A tryptophan on a β-strand is the most distinctive residue of this site on methylated-DNA--[protein]-cysteine S-methyltransferase, a DNA repair protein, here from Gemmatimonadota. Its strand leads into a short loop, and a helix bearing charged side chains lies nearby. All structures and effects described here were computed, and none was measured.

Target sequence: MRVTWNSFVSPMGALTLVECASGPLVVEYAASSRGSNWAERLRQGRPGISIEVGPCPQLERWLEAYFRGRPRPFAYPAHLADFFRADLASETVWRLLCTIPLGETRSYEDIARGSGQHPRRAGQIISANPLSICIPCHRVVGKHGDLVGYGGGLKRKRWLLDHELRTCGLVLS

Starting design, a 66-residue minibinder: SEELRKLKQDYRIAFREYAEIIIEDLFFPPDTEEGRYEKKEREKIKKALLEKMDSLAKKIIELEKQ

In the starting model, the binder's first helix lay along the target strand from Trp5 to Val9 and reached the helix carrying Ala39 and Arg43. Its second helix covered the target from Val9 to Ala14, along with Ala30 and Ala31. Each variant was made from, and compared with, the best design at that point, termed the parent. All replacements were in the binder.

## Position 26

L26F was predicted to be neutral, and the parent was kept. Leu26, on the first helix, rested against the target's Ala39 and Arg43. Phenylalanine preserved these contacts and reached Ile51, but binder Phe27 lost Arg43 and binder Asp54 lost Ala31. The position evidently had room for a larger hydrophobic group, without net benefit.

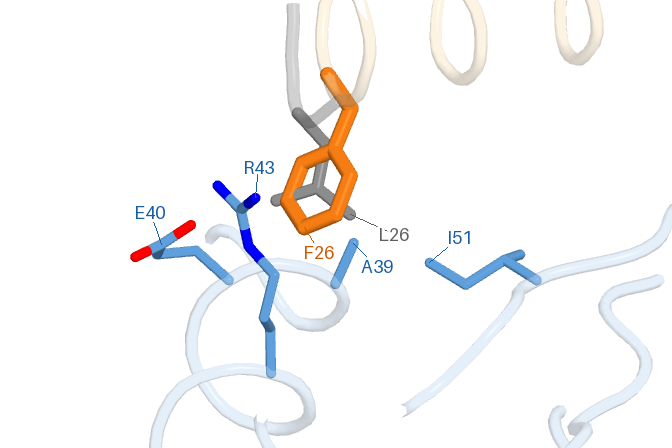
L26F beside Ala39, Glu40, Arg43 and Ile51, with the old side chain gray, the new one orange and target residues blue. Dashes in these pictures mark polar contacts in a single prediction; some don't hold up in repeat predictions, and the text doesn't count them.

## Aromatic residues of the first helix

Y11F/F15L/Y18M/F27I scored far below the parent and could not be placed reliably on the target. Tyr11 had hydrogen-bonded to the target's Ser7, Phe15 had covered Trp5, Asn6, Ser7 and Val53, Tyr18 had leaned on Trp5, and Phe27 had met Arg43 and Ile51. Removing a hydroxyl and three rings probably cost both polar bonding and close packing, though the individual effects were inseparable.

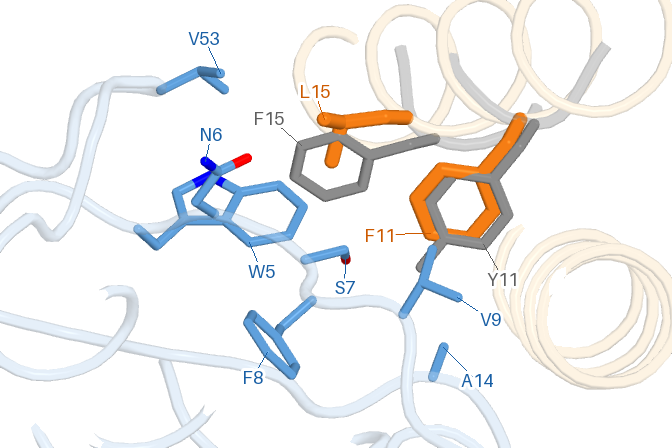
Y11F and F15L near target residues including Trp5, Ser7, Val9 and Val53.

## Positions 26 and 53

With L26P/M53S, predicted binding was greatly reduced, and no dependable pose emerged. Proline lacks the amide hydrogen a helix needs and may have distorted the segment facing the target's Ala39 and Arg43. On the second helix, serine offered little to replace the nonpolar contact of Met53 with target Ala14.

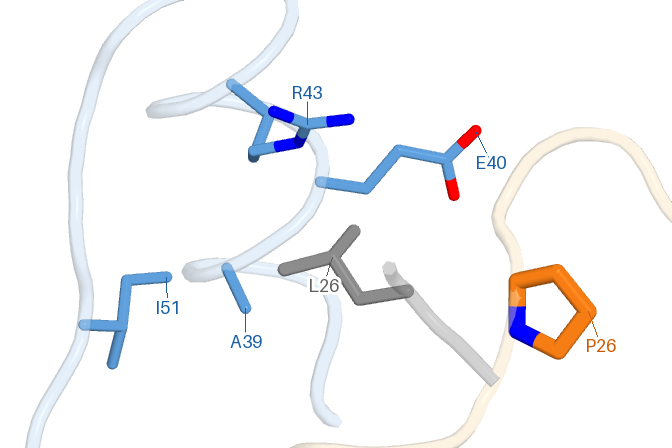
L26P laid onto the parent's pose, near target Ala39, Glu40, Arg43 and Ile51.

## Positions 27 and 57

F27K/A57R was predicted to be strongly deleterious, leaving the binder's placement uncertain. Ala57 had fitted against the target's Val9 and Gly13, where a long arginine would plausibly be crowded. Lysine at 27 also put a positive charge where a ring had lain against target Arg43.

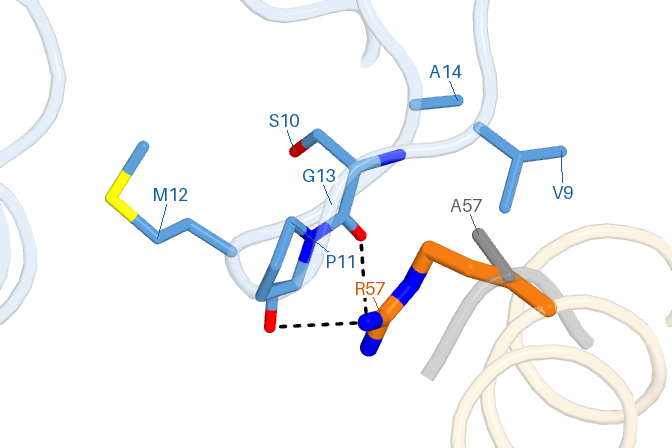
A57R beside the target segment from Val9 to Ala14.

## Positions 19, 27, 54 and 60

Predicted affinity was far lower for A19L/F27Y/D54K/I60V, which had no credible pose. Asp54 had formed a salt bridge with the target's Arg156 and a hydrogen bond to the backbone of Ala14, so charge reversal was a likely contributor. The other replacements altered residues touching target Trp5 (Ala19), Arg43 and Ile51 (Phe27), and Val9 (Ile60), and may also have mattered.

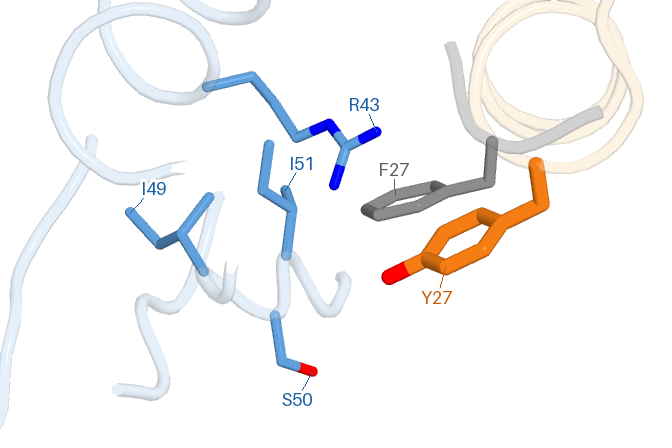
F27Y superimposed on the parent's pose, with target Arg43, Ile49, Ser50 and Ile51.

## Positions 15 and 57

F15H/A57K also scored far below the parent, with no well-defined complex. Histidine retained a ring over the target's Trp5 strand, but a smaller and more polar one. Lysine, like arginine before it, brought length and charge to the close approach between Ala57 and target Gly13. Either could have been responsible.

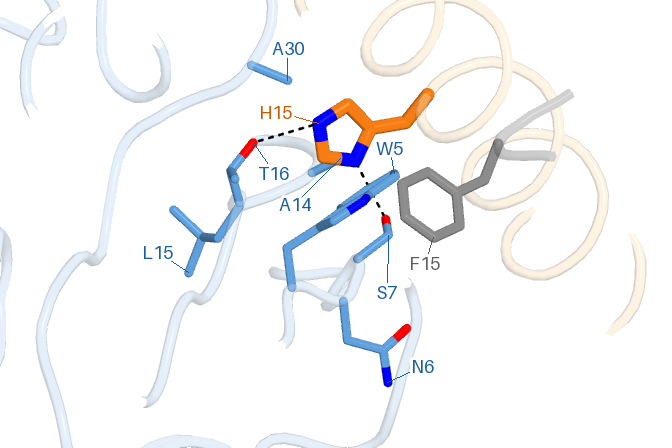
F15H among target residues including Trp5, Asn6, Ser7 and Thr16.

## The end of the second helix

I60Y/I61K sharply reduced predicted binding, and the pose became unreliable. Both isoleucines had touched the target's Val9, with Ile61 extending to Ser10 and Pro11. This largely nonpolar patch may have been poorly matched by a bulky tyrosine, a charged lysine or both.

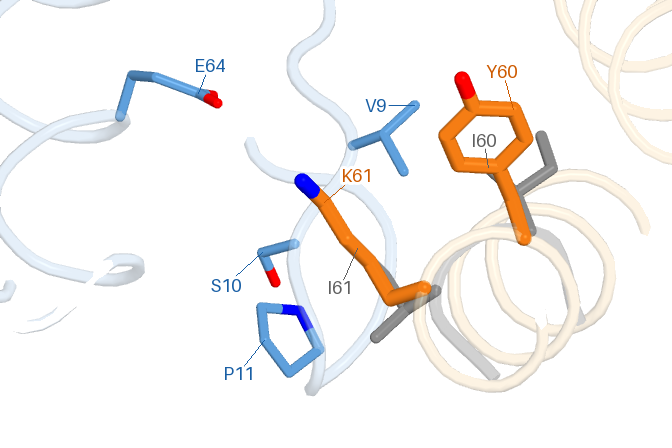
I60Y and I61K near target Val9, Ser10, Pro11 and Glu64.

## Position 55

S55D improved predicted binding and became the parent. Neither serine nor aspartate at this second-helix position made steady contact with the target. Elsewhere, binder Tyr18 gained a hydrogen bond to Trp38, Lys46 gained one to the backbone of Ser36, and Leu50 settled against Ser36, while Phe27 lost Ile51. The effect appeared indirect, and the contacts did not reveal how it arose.

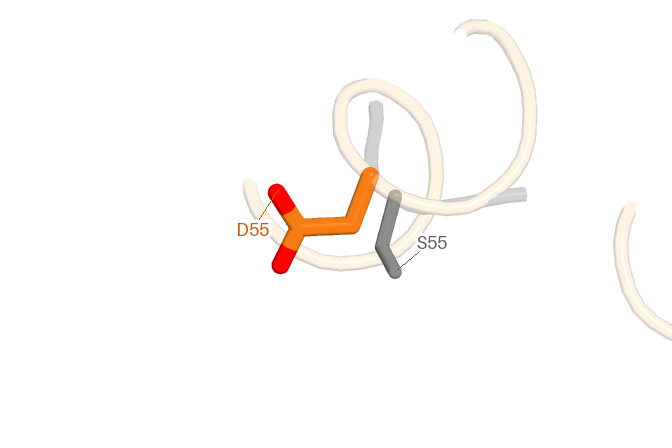
S55D, with no target residue close enough to be drawn.

## Positions 19 and 61

A19I/I61K was predicted to be highly deleterious and yielded no trustworthy pose. Ala19 had sat against the target's Trp5, where a branched side chain may not have fitted. Lysine again replaced the nonpolar contact of Ile61 with target Val9 and Pro11. Its presence in two failing variants cast suspicion on it without isolating its effect.

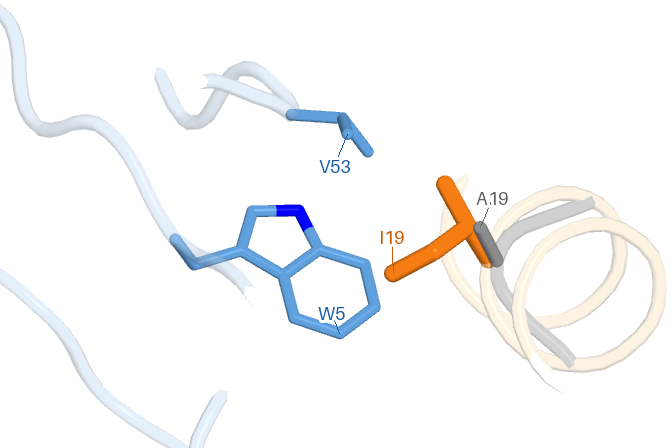
A19I placed on the parent's pose, beside target Trp5 and Val53.

## Positions 53 and 54

M53V/D54L scored below the parent, and the pose shifted. Valine no longer reached the target's Ala14. Leucine still touched Ala31 but could form neither the salt bridge to Arg156 nor the hydrogen bond to the Ala14 backbone. The bonds to target Trp38 and Ser36 also disappeared. New packing by binder Arg16 on Val53, and by Ile23 on Trp5 and Ile51, apparently did not compensate.

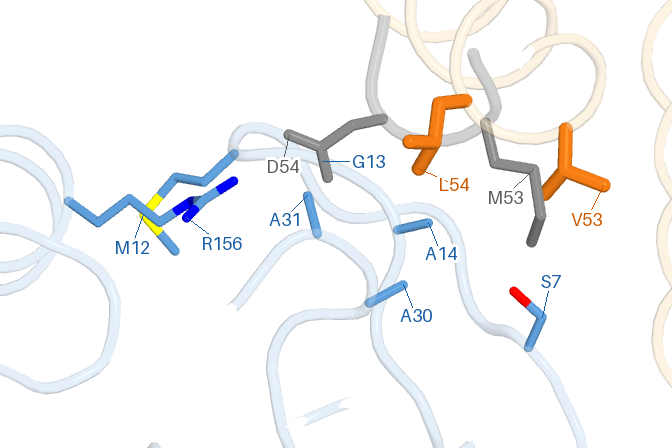
M53V and D54L near target residues including Gly13, Ala14, Ala31 and Arg156.

## Positions 15, 22, 26 and 61

For F15N/I22W/L26Q/I61H, predicted affinity was much lower and the binding geometry unresolved. More polar residues replaced Phe15 on the target strand, Leu26 by target Ala39, Arg43 and Ile51, and Ile61 by target Pro11. Tryptophan meanwhile added bulk where Ile22 had met target Trp5. Lost hydrophobic contact and crowding were both plausible causes.

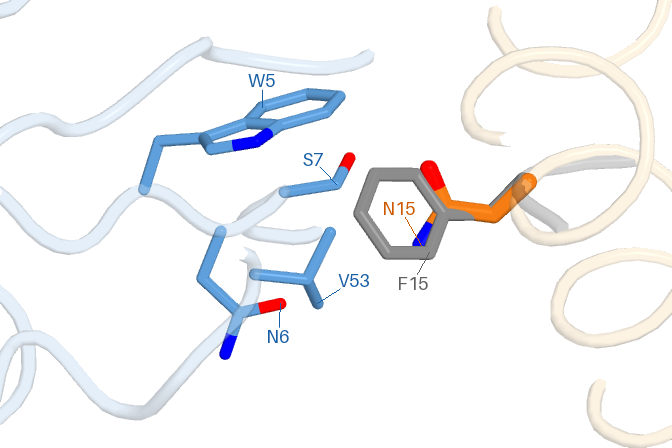
F15N overlaid on the parent's pose, with target Trp5, Asn6, Ser7 and Val53.

## Positions 15 and 54

F15H/D54F greatly reduced predicted binding, and no convincing pose was found. Histidine again stood in for the phenyl ring beside the target's Trp5, while phenylalanine at 54 removed the carboxylate paired with target Arg156. The variant thus disturbed both helices at once.

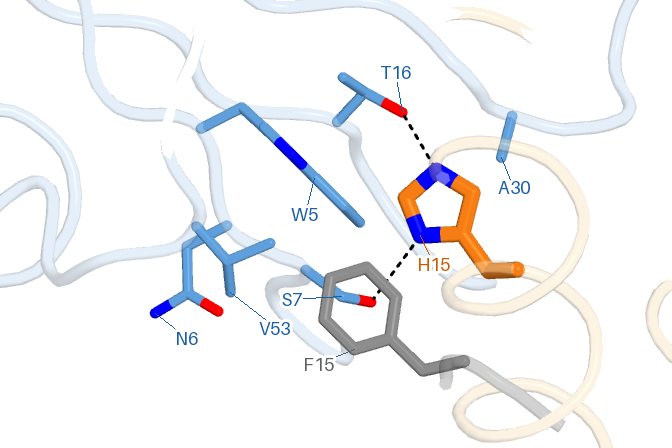
F15H near target residues including Trp5, Ser7, Thr16 and Val53.

## Positions 15 and 25

F15Q/D25N scored far below the parent and lacked a reliable pose. Glutamine exchanged the flat, nonpolar face of Phe15 on the target strand for a flexible amide. Asparagine at 25, on the first helix, removed a negative charge close to the target's Glu40. On chemical grounds, the loss of Phe15 was the likelier cause.

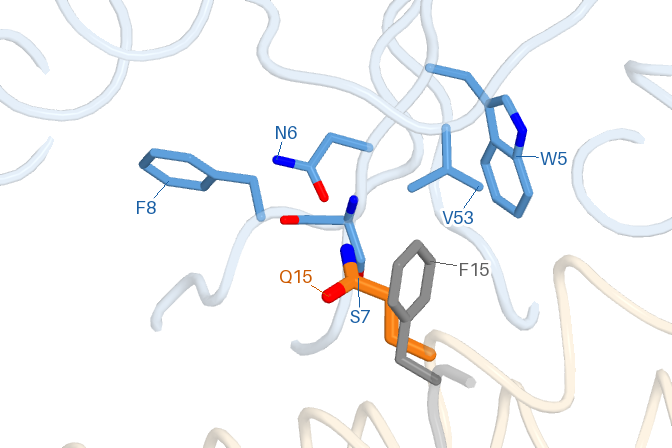
F15Q laid onto the parent's pose, beside target Trp5 to Phe8 and Val53.

## Positions 25 and 61

D25N/I61V was predicted to be strongly beneficial and was carried forward. Asn25 only grazed the target's Glu40 and Arg43, but presumably relieved the repulsion between Asp25 and Glu40. Val61 kept Ser10 and Pro11 while giving up Val9, and binder Ile22 gained Ala39. The credit could not be divided between the replacements. However, the success of a design containing D25N further implicated F15Q in the preceding result.

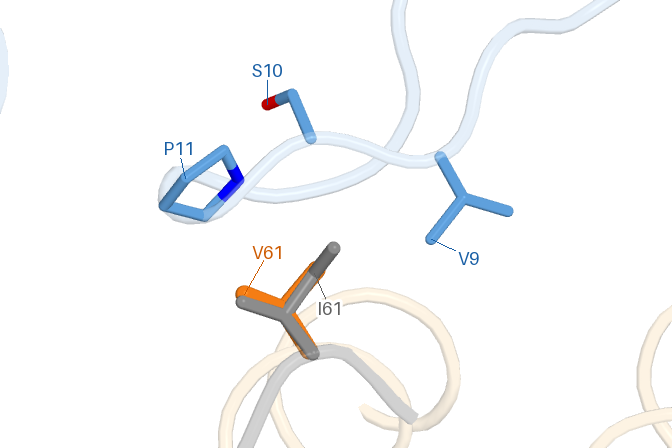
I61V beside target Val9, Ser10 and Pro11.

## Positions 17, 22, 30 and 58

Predicted affinity was higher with E17K/I22V/P30A/K58I, which became the parent. Lys58 had touched the target's Met12 and Gly13 with its charge near Arg156. Isoleucine kept the Met12 contact without that like charge, a plausible source of the gain. Val22 retained Trp5 but lost Ala39, and positions 17 and 30 had no steady target contact before or after. Binder Asn25 now hydrogen-bonded to Glu40, although Leu26 lost a backbone hydrogen bond to Arg43 and Asp54 lost Ala31. No replacement was tested alone.

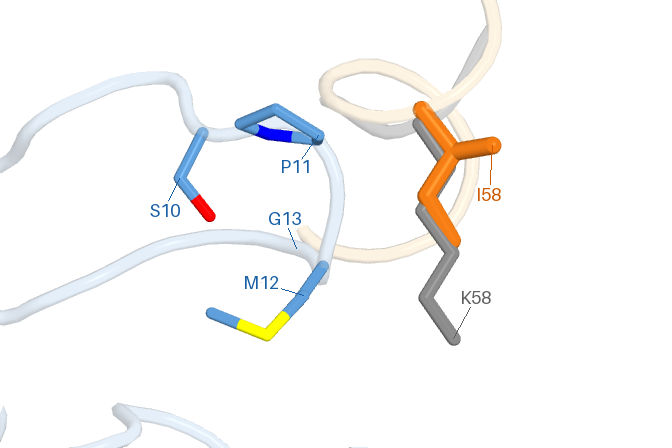
K58I beside target Ser10, Pro11, Met12 and Gly13.

## Positions 25, 39, 43 and 57

N25H/K39L/E43Q/A57P scored far below the parent. His25 touched the target's Glu40 without the hydrogen bond of Asn25. Leu39 and Gln43 made no steady contact, removing a faint contact and a like-charge approach to Glu40, respectively. Pro57 kept Val9 and Gly13 and added Ala14, but may have strained the second helix. New contacts, including a salt bridge from binder Lys46 to Glu40, apparently did not offset the losses, which included the bond from Tyr18 to target Trp38.

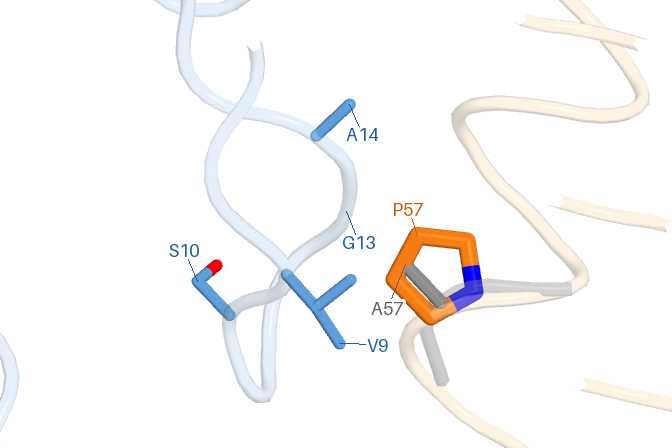
A57P near target Val9, Ser10, Gly13 and Ala14.

## Positions 8 and 12

K8R/R12Q left predicted binding essentially unchanged, and the parent was retained. Neither of these first-helix positions engaged the target steadily before or after, consistent with their tolerance of other polar residues.

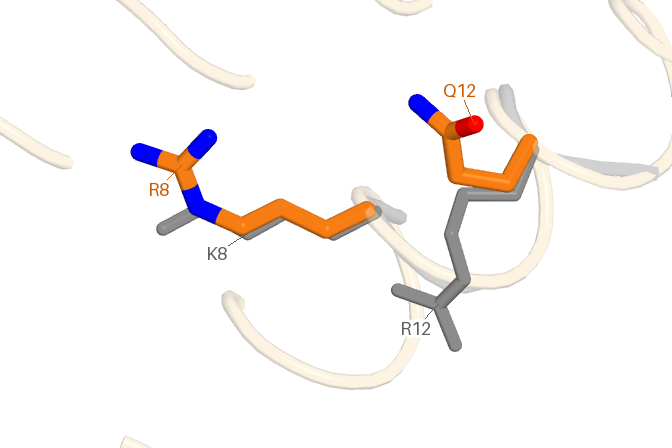
K8R and R12Q, with no target residue near enough to be shown.

## The resulting design

The best design combined S55D, D25N/I61V and E17K/I22V/P30A/K58I. It scored far above the starting design, and its interface was predicted with confidence.

Final sequence: SEELRKLKQDYRIAFRKYAEIVIENLFFPADTEEGRYEKKEREKIKKALLEKMDDLAIKIVELEKQ

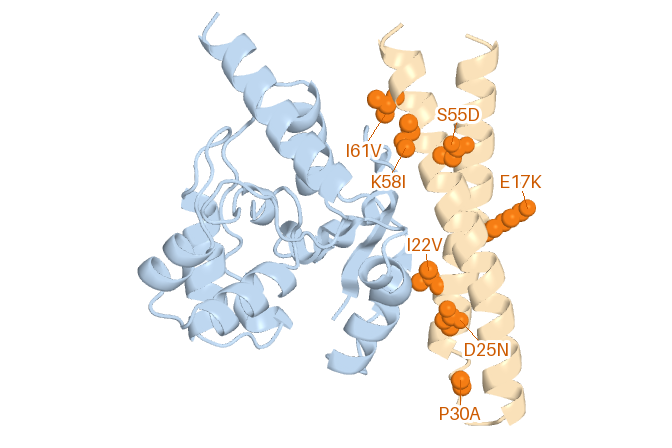
The final complex, with the target pale blue, the binder pale orange and side chains that differ from the start as orange spheres.

## What the target asks of a binder

Although most replacements were tested in groups, the predictions favored a consistent pattern. The target's Trp5 strand suited an aromatic face on the first helix: Phe15 for packing, and Tyr11 and Tyr18 for packing and hydrogen bonds to target Ser7 and Trp38. Compact Ala19 and Val22 completed the cover of Trp5. Position 26 accepted leucine or phenylalanine, and position 25, opposite target Glu40, was best served by a neutral amide.

On the second helix, the predictions favored Asp54 for bonding to target Arg156 and the Ala14 backbone, a small Ala57 against Gly13, and nonpolar Met53, Ile58, Ile60 and Val61 along the target segment from Val9 to Ala14. Lys46 and Leu50 engaged target Ser36, and Asp55 helped without steady contact. The features to avoid were replacement of Phe15 or Asp54, long charged side chains at 57 or 61, proline within the helices, and like charges facing the target's Glu40 or Arg156.